# A nanobody meets a STAS domain-containing protein

The target is a STAS domain-containing protein from Sphingomonadales.

Target sequence, possibly a single domain: MFYRPIPQTQLLTKRIVVIATLDVPASYQVGSLMRQCATVMRNQCREANLQVTEVDMKMDLTGTLAVGSLLTKNRRRIGMAVTVRVPTMAIALEVRDRCEARVKRAIATAGITGMAAPYIADGDNGMPALPTFKS

Starting nanobody, numbered sequentially along the chain: QVQLVESGGGLVQPGGSLRLSCVDSRSSFSSSIINWYRQAPGKERELVAALLGGRTEDYADSVKGRFTISRDNAKNTVYLQMRDLKPEDTAVYYCNLLDLSTFKDAPWGQGTQVTVSS

Structure prediction before any mutation:
Amino acid sequence: MFYRPIPQTQLLTKRIVVIATLDVPASYQVGSLMRQCATVMRNQCREANLQVTEVDMKMDLTGTLAVGSLLTKNRRRIGMAVTVRVPTMAIALEVRDRCEARVKRAIATAGITGMAAPYIADGDNGMPALPTFKS
Amino acid sequence: QVQLVESGGGLVQPGGSLRLSCVDSRSSFSSSIINWYRQAPGKERELVAALLGGRTEDYADSVKGRFTISRDNAKNTVYLQMRDLKPEDTAVYYCNLLDLSTFKDAPWGQGTQVTVSS
């Protein structure tokens, strides 16, 4: 169950990230699958009544992935991120886990062997986050 | 510029253990993924272990059950505990940081040499 935020409460800006590692040839066009994964993540956030402020994607994450993986020869790593306004961290984590499930299903439906892992980062609505004071 | 410093390598006999460390002093450490890679002479650099999603670990098949990745956010350190070491584990070991807010890796460090021989 997902909550609509209380207006007087400052919403958090969180970046829900799913990183997928795909066992596909280097010639495989991962762009279509990556866009589909970002779309299902955005839709999951909207179904939870969260405002989506940004959708980001990146093919071939890192130079280390560009040199390949020894075990499956043609591993590709893609990243999909959806930035949301969300009332609590607990809700953000729950929606993140649902996004992961949707991405895993999209990969499986495409007939691709792979894995996905979910993350949360601080969001940046085009502005750097201000430092926070810790104890 | 992010600078990752690997340490803990050395010469060890087959069946031995080593604990590698990877330190990054940047304040964004908790918003990053740390991976361990290795490169043996004449081979491509390969992913050895990854800490995904805080508790999700991924290992190369050749090291499953022998290597354990872990993170200490208070020390900005990721560890690779290696047990039951074999000659094929001989390599330079590198850590790499993926920044989730930018989707960029840190530059490679110098690495730490692990040599497994009698």

Every structure and binding change here is a computer prediction, not a measurement.

## CDR2 and CDR3 against the target's strands

Our first trial combines G53E, L100F and F103L. The binder's Gly53 makes a backbone hydrogen bond to target Tyr119. Its Leu100 rests on that tyrosine and bonds through the backbone to target Arg15, while its Phe103 lies on target Val17, Lys58, Gly79 and Ala81. For this variant, predicted binding deteriorates. No reliable pose emerges, and we cannot single out a culprit. The starting design remains our incumbent, the one to beat.

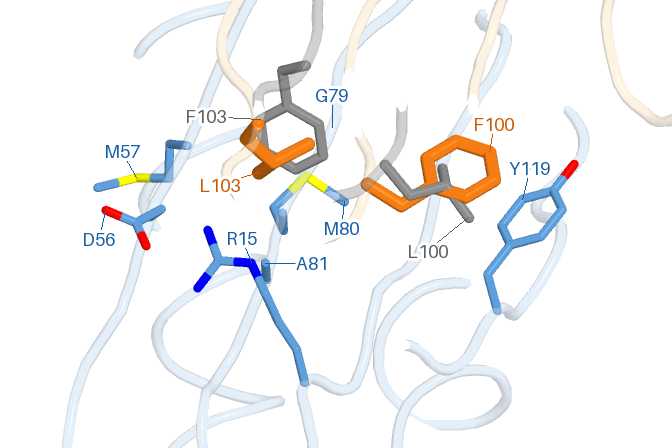
F103L and L100F, with old side chains gray, new ones orange, and target residues including Arg15, Ala81 and Tyr119 blue. Only one of the repeated predictions is pictured each time, with dashes for its possible hydrogen bonds; the discussion ignores those that don't recur across predictions.

Next come G53I, N96V and D105P. Binder Gly53 holds that bond to target Tyr119; in CDR3, Asn96 has no regular partner, and Asp105 hydrogen-bonds to target Thr62 and Thr64. Computed affinity turns out lower, with no convincing placement. Replacing glycine and adding proline both restrict a backbone, so the loops may fit less easily.

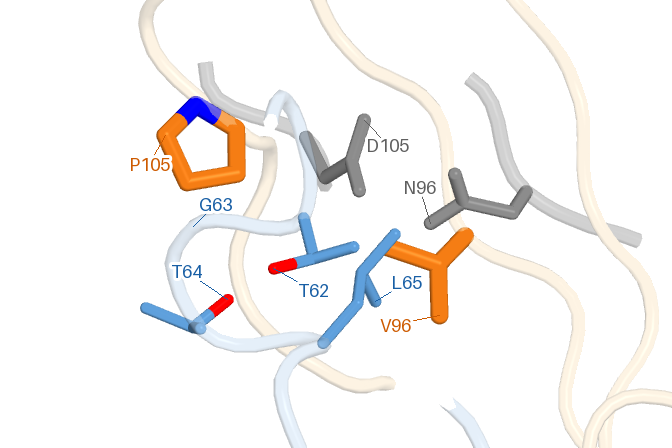
D105P and N96V, with target residues Thr62 through Leu65.

Now take L52V, S101K and D105N. In CDR2, Leu52 grazes target Met115, Ala117 and Tyr119; in CDR3, Ser101 brushes target Arg15, and Asp105 has its threonine partners. The predicted outlook is roughly neutral, and the incumbent stays.

In a shifted pose, binder Val52 settles on target Ala117, binder Lys101 only skims the surface, and binder Asn105 loses the threonines. The binder's Asp58 also leaves target Met115, and its Arg55 nears the like-charged target Arg96. Perhaps gains and losses cancel.

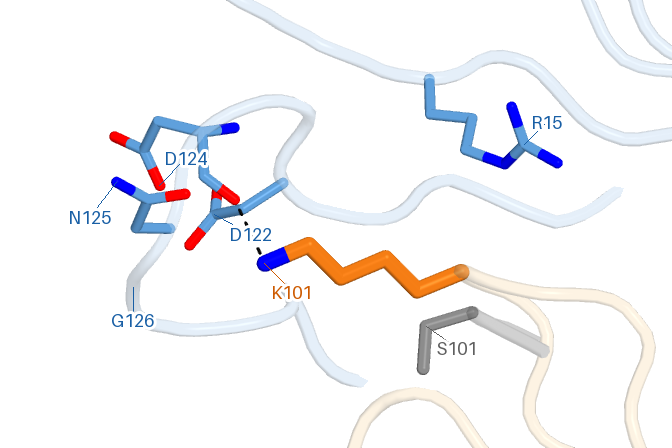
S101K, with target residues including Arg15, Asp122 and Asn125.

What about I33W, D58W and F103Y? CDR1's Ile33 sits against target Ile19 and Tyr119, CDR2's Asp58 against target Met115, and CDR3's Phe103 on the patch around target Gly79. The variant gives a predicted affinity loss, and its pose is uncertain. Every replacement is larger, so crowding is plausible.

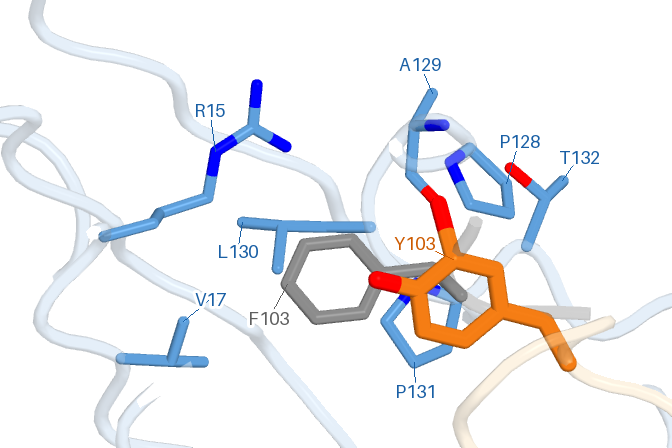
F103Y, with target Arg15, Val17 and Pro128 through Thr132.

## Along CDR3

Consider L98R, L100T and D105E. The binder's Leu98 leans on target Leu61, its Leu100 meets target Arg15 and Tyr119, and its Asp105 bonds to target Thr62 and Thr64. After these mutations, the binder is expected to lose affinity relative to the incumbent. We get no dependable pose, but trading leucines for charged or polar residues probably sacrifices hydrophobic packing.

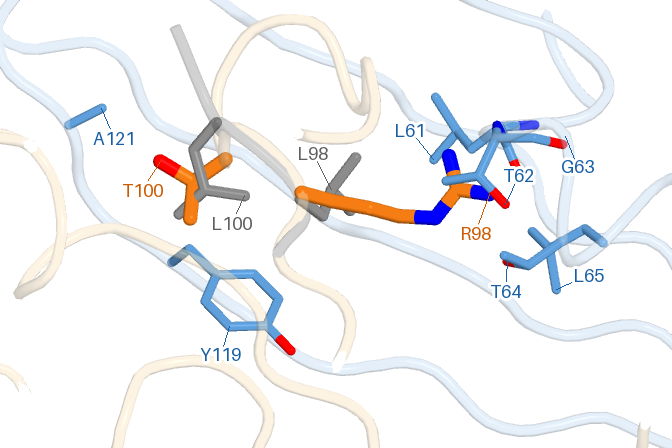
L100T and L98R laid onto the incumbent's pose, with target Leu61 through Leu65 and Tyr119.

The next trial pairs N96T with F103Y. Binder Asn96 makes no lasting contact, whereas binder Phe103 covers target Val17, Lys58, Gly79 and Ala81. The pair weakens predicted binding and leaves the pose unresolved. Tyrosine's hydroxyl may be hard to bury on this patch, although N96T could also contribute.

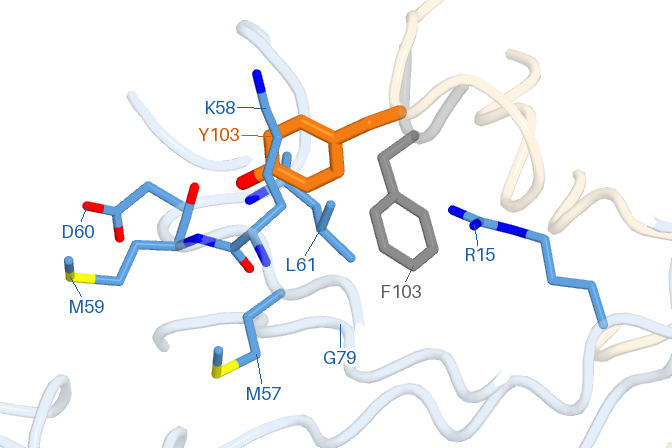
F103Y laid onto the incumbent's pose, with target Arg15, Met57 through Leu61, and Gly79.

Then we have D99R and L100V. Binder Asp99 has no consistent partner; binder Leu100, remember, contacts target Tyr119 and Arg15. For this variant, predicted binding improves, and both mutations carry forward in a new incumbent.

The pose shifts. Binder Val100 stays on target Tyr119, while the backbone bond to target Arg15 passes to binder Ser101. The binder's Asp58 gains a salt bridge with target Arg77, and its Phe103 reaches target Met57. Its Arg99 finds no steady partner. The shorter valine may let the loop seat better, but we cannot separate the two mutations.

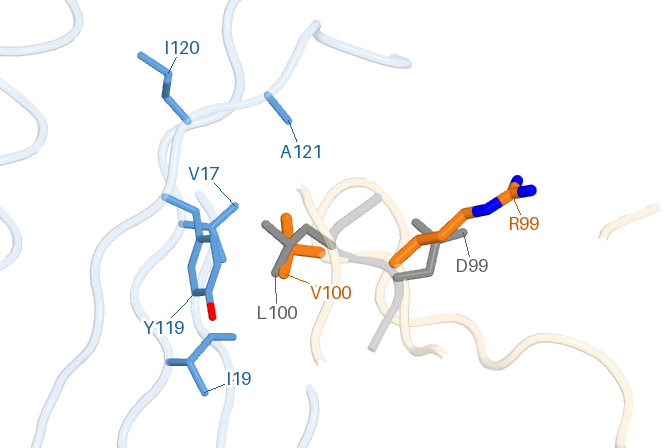
L100V and D99R, with target Val17, Ile19 and Tyr119 through Ala121.

## Around target Ile19, Leu61 and Arg77

On that background come I33H and L98F. Binder Ile33 rests on target Ile19, and binder Leu98 on target Leu61. Modelled affinity turns out far lower, without a trustworthy pose. Both contacts pair aliphatic side chains, and rigid rings, one of them polar, may fit poorly.

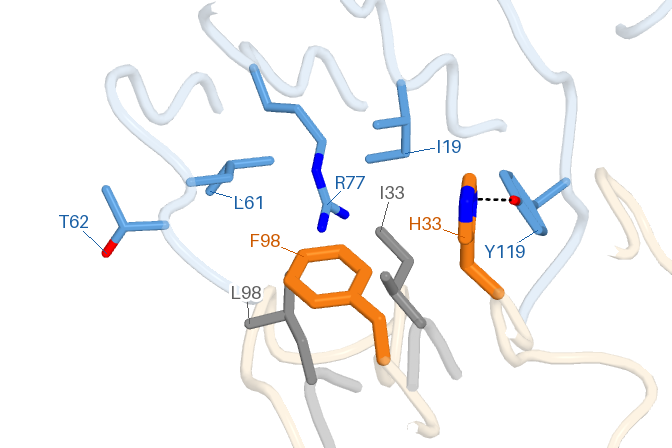
I33H and L98F, with target residues including Ile19, Leu61 and Arg77.

Next are T56S and F103P. CDR2's Thr56 just brushes target Met115, while CDR3's Phe103 now spreads across target Val17, Asp56, Met57, Lys58, Leu61, Gly79, Met80 and Ala81. The predicted outlook is strongly negative. There is no clear pose to inspect, but proline presumably cannot cover that surface and may distort the loop.

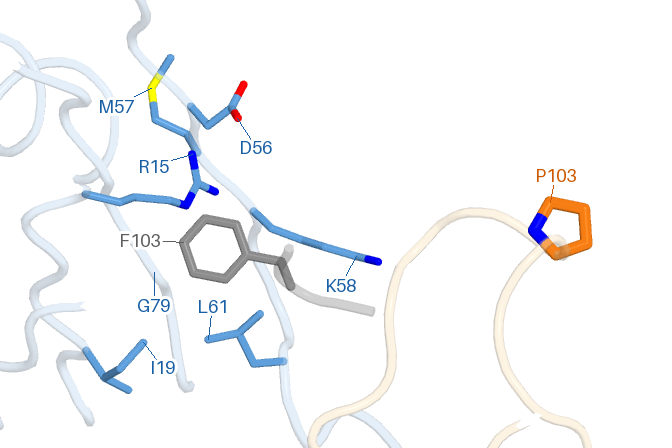
F103P laid onto the incumbent's pose, with target residues including Met57, Lys58, Leu61 and Gly79.

Now try Y59R with V100Y. CDR2's Tyr59 has no stable target contact, and CDR3's Val100 sits on target Tyr119. This variant gives a large predicted affinity loss and cannot be placed reliably. As with the earlier phenylalanine, a ring may be too bulky at binder position 100.

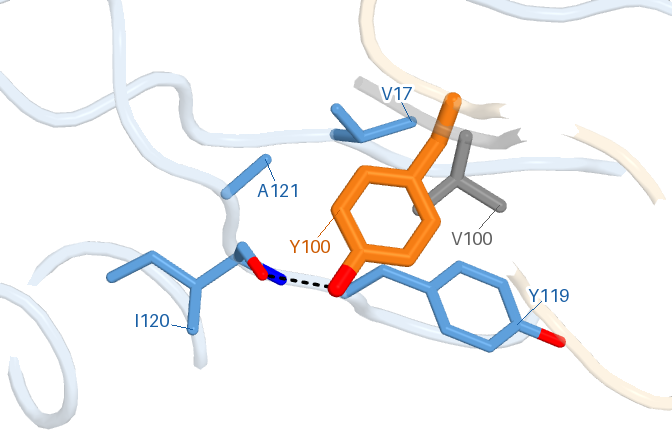
V100Y, with target Val17 and Tyr119 through Ala121.

L52K and D58W both alter CDR2, where Leu52 lies against target Arg77 and Met115, and Asp58 forms salt bridges with target Arg75 and Arg77. After these mutations, the binder is expected to lose much of the incumbent's affinity. The pose is unclear, but charge suggests a reason: beside the target's arginines, an acid disappears and a positive residue arrives.

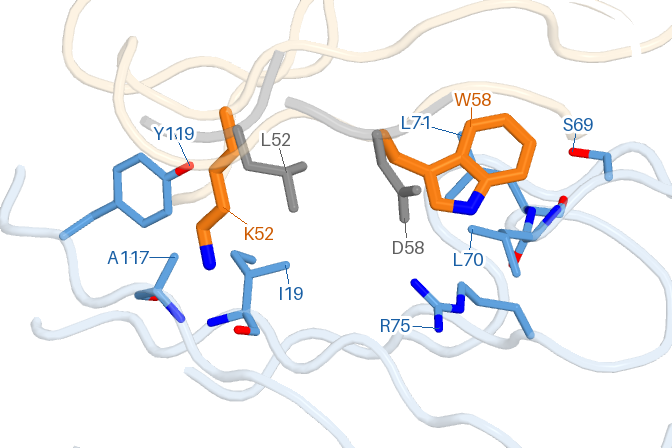
D58W and L52K laid onto the incumbent's pose, with target residues including Ile19, Leu70 and Arg75.

Take N35S, L98F and S101Y. CDR1's Asn35 lightly touches target Thr62 and Arg77; in CDR3, Leu98 meets target Leu61, and Ser101 has the backbone bond to target Arg15. Together, the mutations weaken predicted binding.

The nanobody adopts a different pose, with its Phe98 on target Arg77 and neither its Ser35 nor its Tyr101 steadily engaged. The added rings may be incompatible with the previous arrangement.

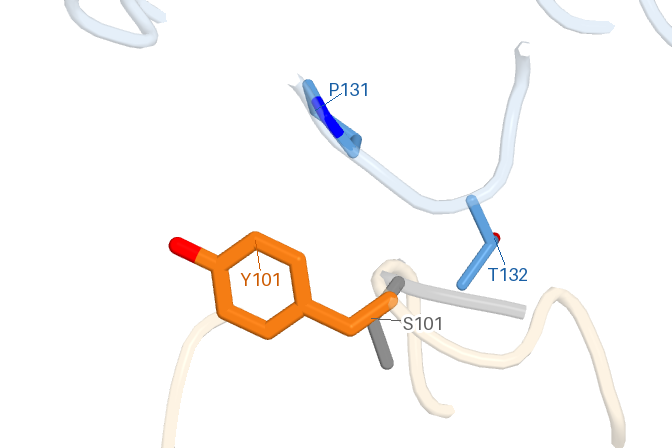
S101Y, with the incumbent laid onto the new pose and target Pro131 and Thr132 drawn.

## CDR1, CDR2 and the target's Met115–Tyr119 strand

Here are I33F, N35T and V100Y. The binder's Ile33 contacts target Ile19, its Asn35 grazes target Thr62 and Arg77, and its Val100 meets target Tyr119. For this variant, predicted binding deteriorates sharply, and no credible pose appears. Aromatic rings may overfill the spaces that branched side chains occupy.

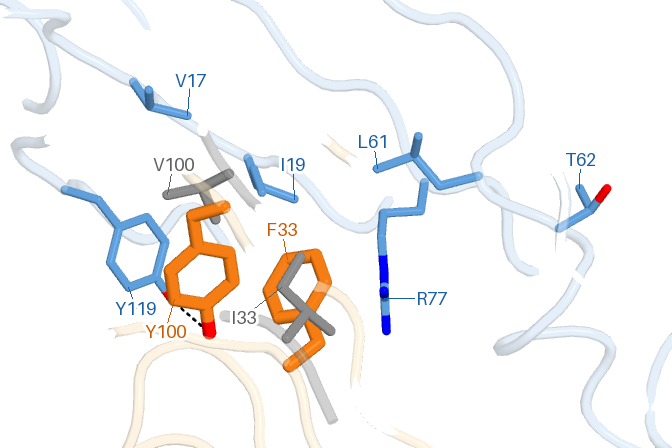
V100Y and I33F, with target residues including Val17, Ile19 and Tyr119.

What happens with L52Q and V100W? Binder Leu52 starts against target Arg77 and Met115, and binder Val100 against target Tyr119. Computed affinity turns out much lower, with the placement in doubt. Glutamine may weaken a hydrophobic contact, and tryptophan would aggravate any crowding at binder position 100.

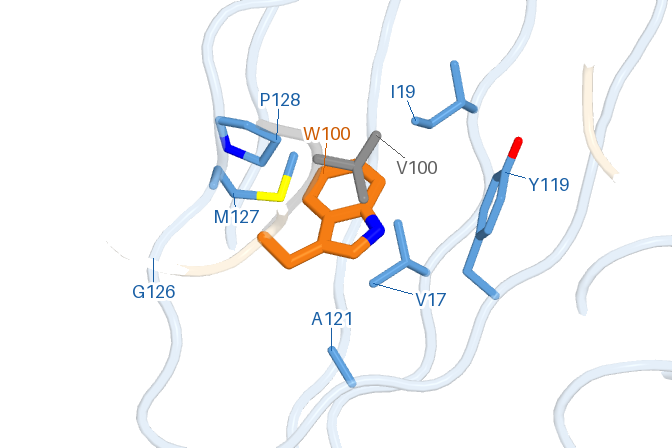
V100W, with target residues including Val17, Ile19 and Tyr119.

Now consider S28T, F29L and T56V. CDR1's Ser28 and Phe29 have no persistent target contacts, and CDR2's Thr56 only skims target Met115. The predicted outlook is strongly positive, and all three mutations join the incumbent.

Binder Thr28 and Leu29 remain unengaged, and binder Val56 still only skims the methionine. The changes lie elsewhere: the binder's Ile33 gains packing against target Arg77, its Leu52 against target Ile19, and its framework Arg45 against target Leu65. Its Asp58 loses the bridge to target Arg77. The loops may settle differently, but the mutated residues' own contacts do not explain the gain.

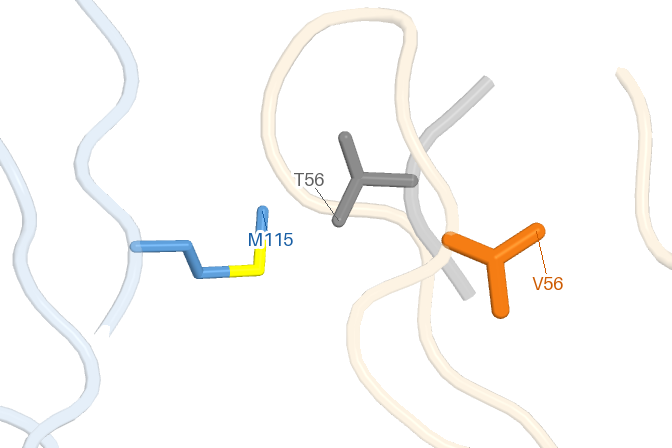
T56V, with target Met115.

We turn to L52F and S101A. Binder Leu52 now nestles against target Ile19, Met115 and Ala117, and binder Ser101 bonds to target Arg15. The variant gives a large predicted affinity loss, so the incumbent stays.

Binder Ala101 keeps the backbone bond. Binder Phe52 meets target Arg77 and Ala117, while the binder's Ile33 loses that arginine and its Arg45 loses target Leu65. The larger ring may displace its neighbours, though S101A could share the blame.

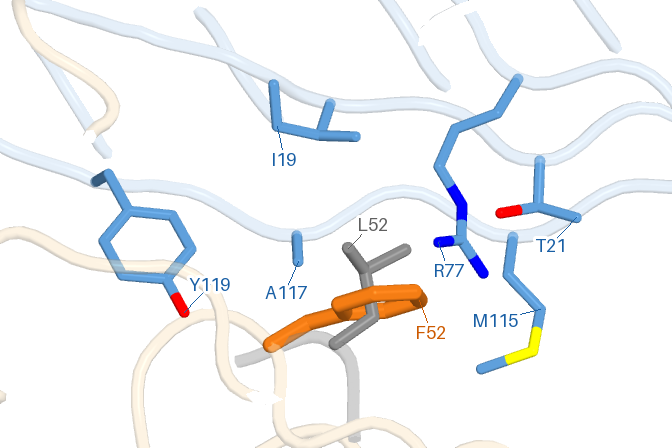
L52F, with target residues including Ile19, Arg77, Met115 and Ala117.

## What this target wants

The best design carries S28T, F29L, T56V, D99R and L100V. It is predicted to bind far better than the start, with moderate confidence in its modelled interface.

Its sequence: QVQLVESGGGLVQPGGSLRLSCVDSRSTLSSSIINWYRQAPGKERELVAALLGGRVEDYADSVKGRFTISRDNAKNTVYLQMRDLKPEDTAVYYCNLLRVSTFKDAPWGQGTQVTVSS

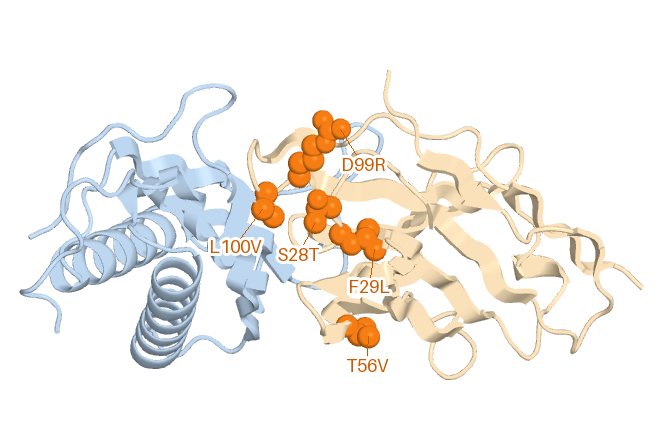
The final complex, with the target pale blue, the binder pale orange and the mutated side chains as orange spheres.

The predictions favor aliphatic side chains over the target's strands: binder Ile33, Leu52 and Val100 gather around target Ile19, while binder Leu98 meets Leu61 in a target loop. The place for a ring is binder position 103, where phenylalanine covers the broad patch around target Gly79.

They also favor polar contacts around this core. The binder's Ser32 and Gly53 make backbone bonds to target Tyr119, as its Val100 and Ser101 do to target Arg15. Its acidic Glu57, Asp58 and Asp61 pair with target Arg77, Arg75 and Lys73, respectively. Its Asp105 bonds to target Thr64, though asparagine appears tolerable in one combination.

In the binder, the predictions discourage rings at 33, 52, 98 and 100, polar or charged replacements there, losing the acid at 58, and replacing Gly53 or Phe103. Because every trial combines mutations, treat these as patterns rather than isolated effects.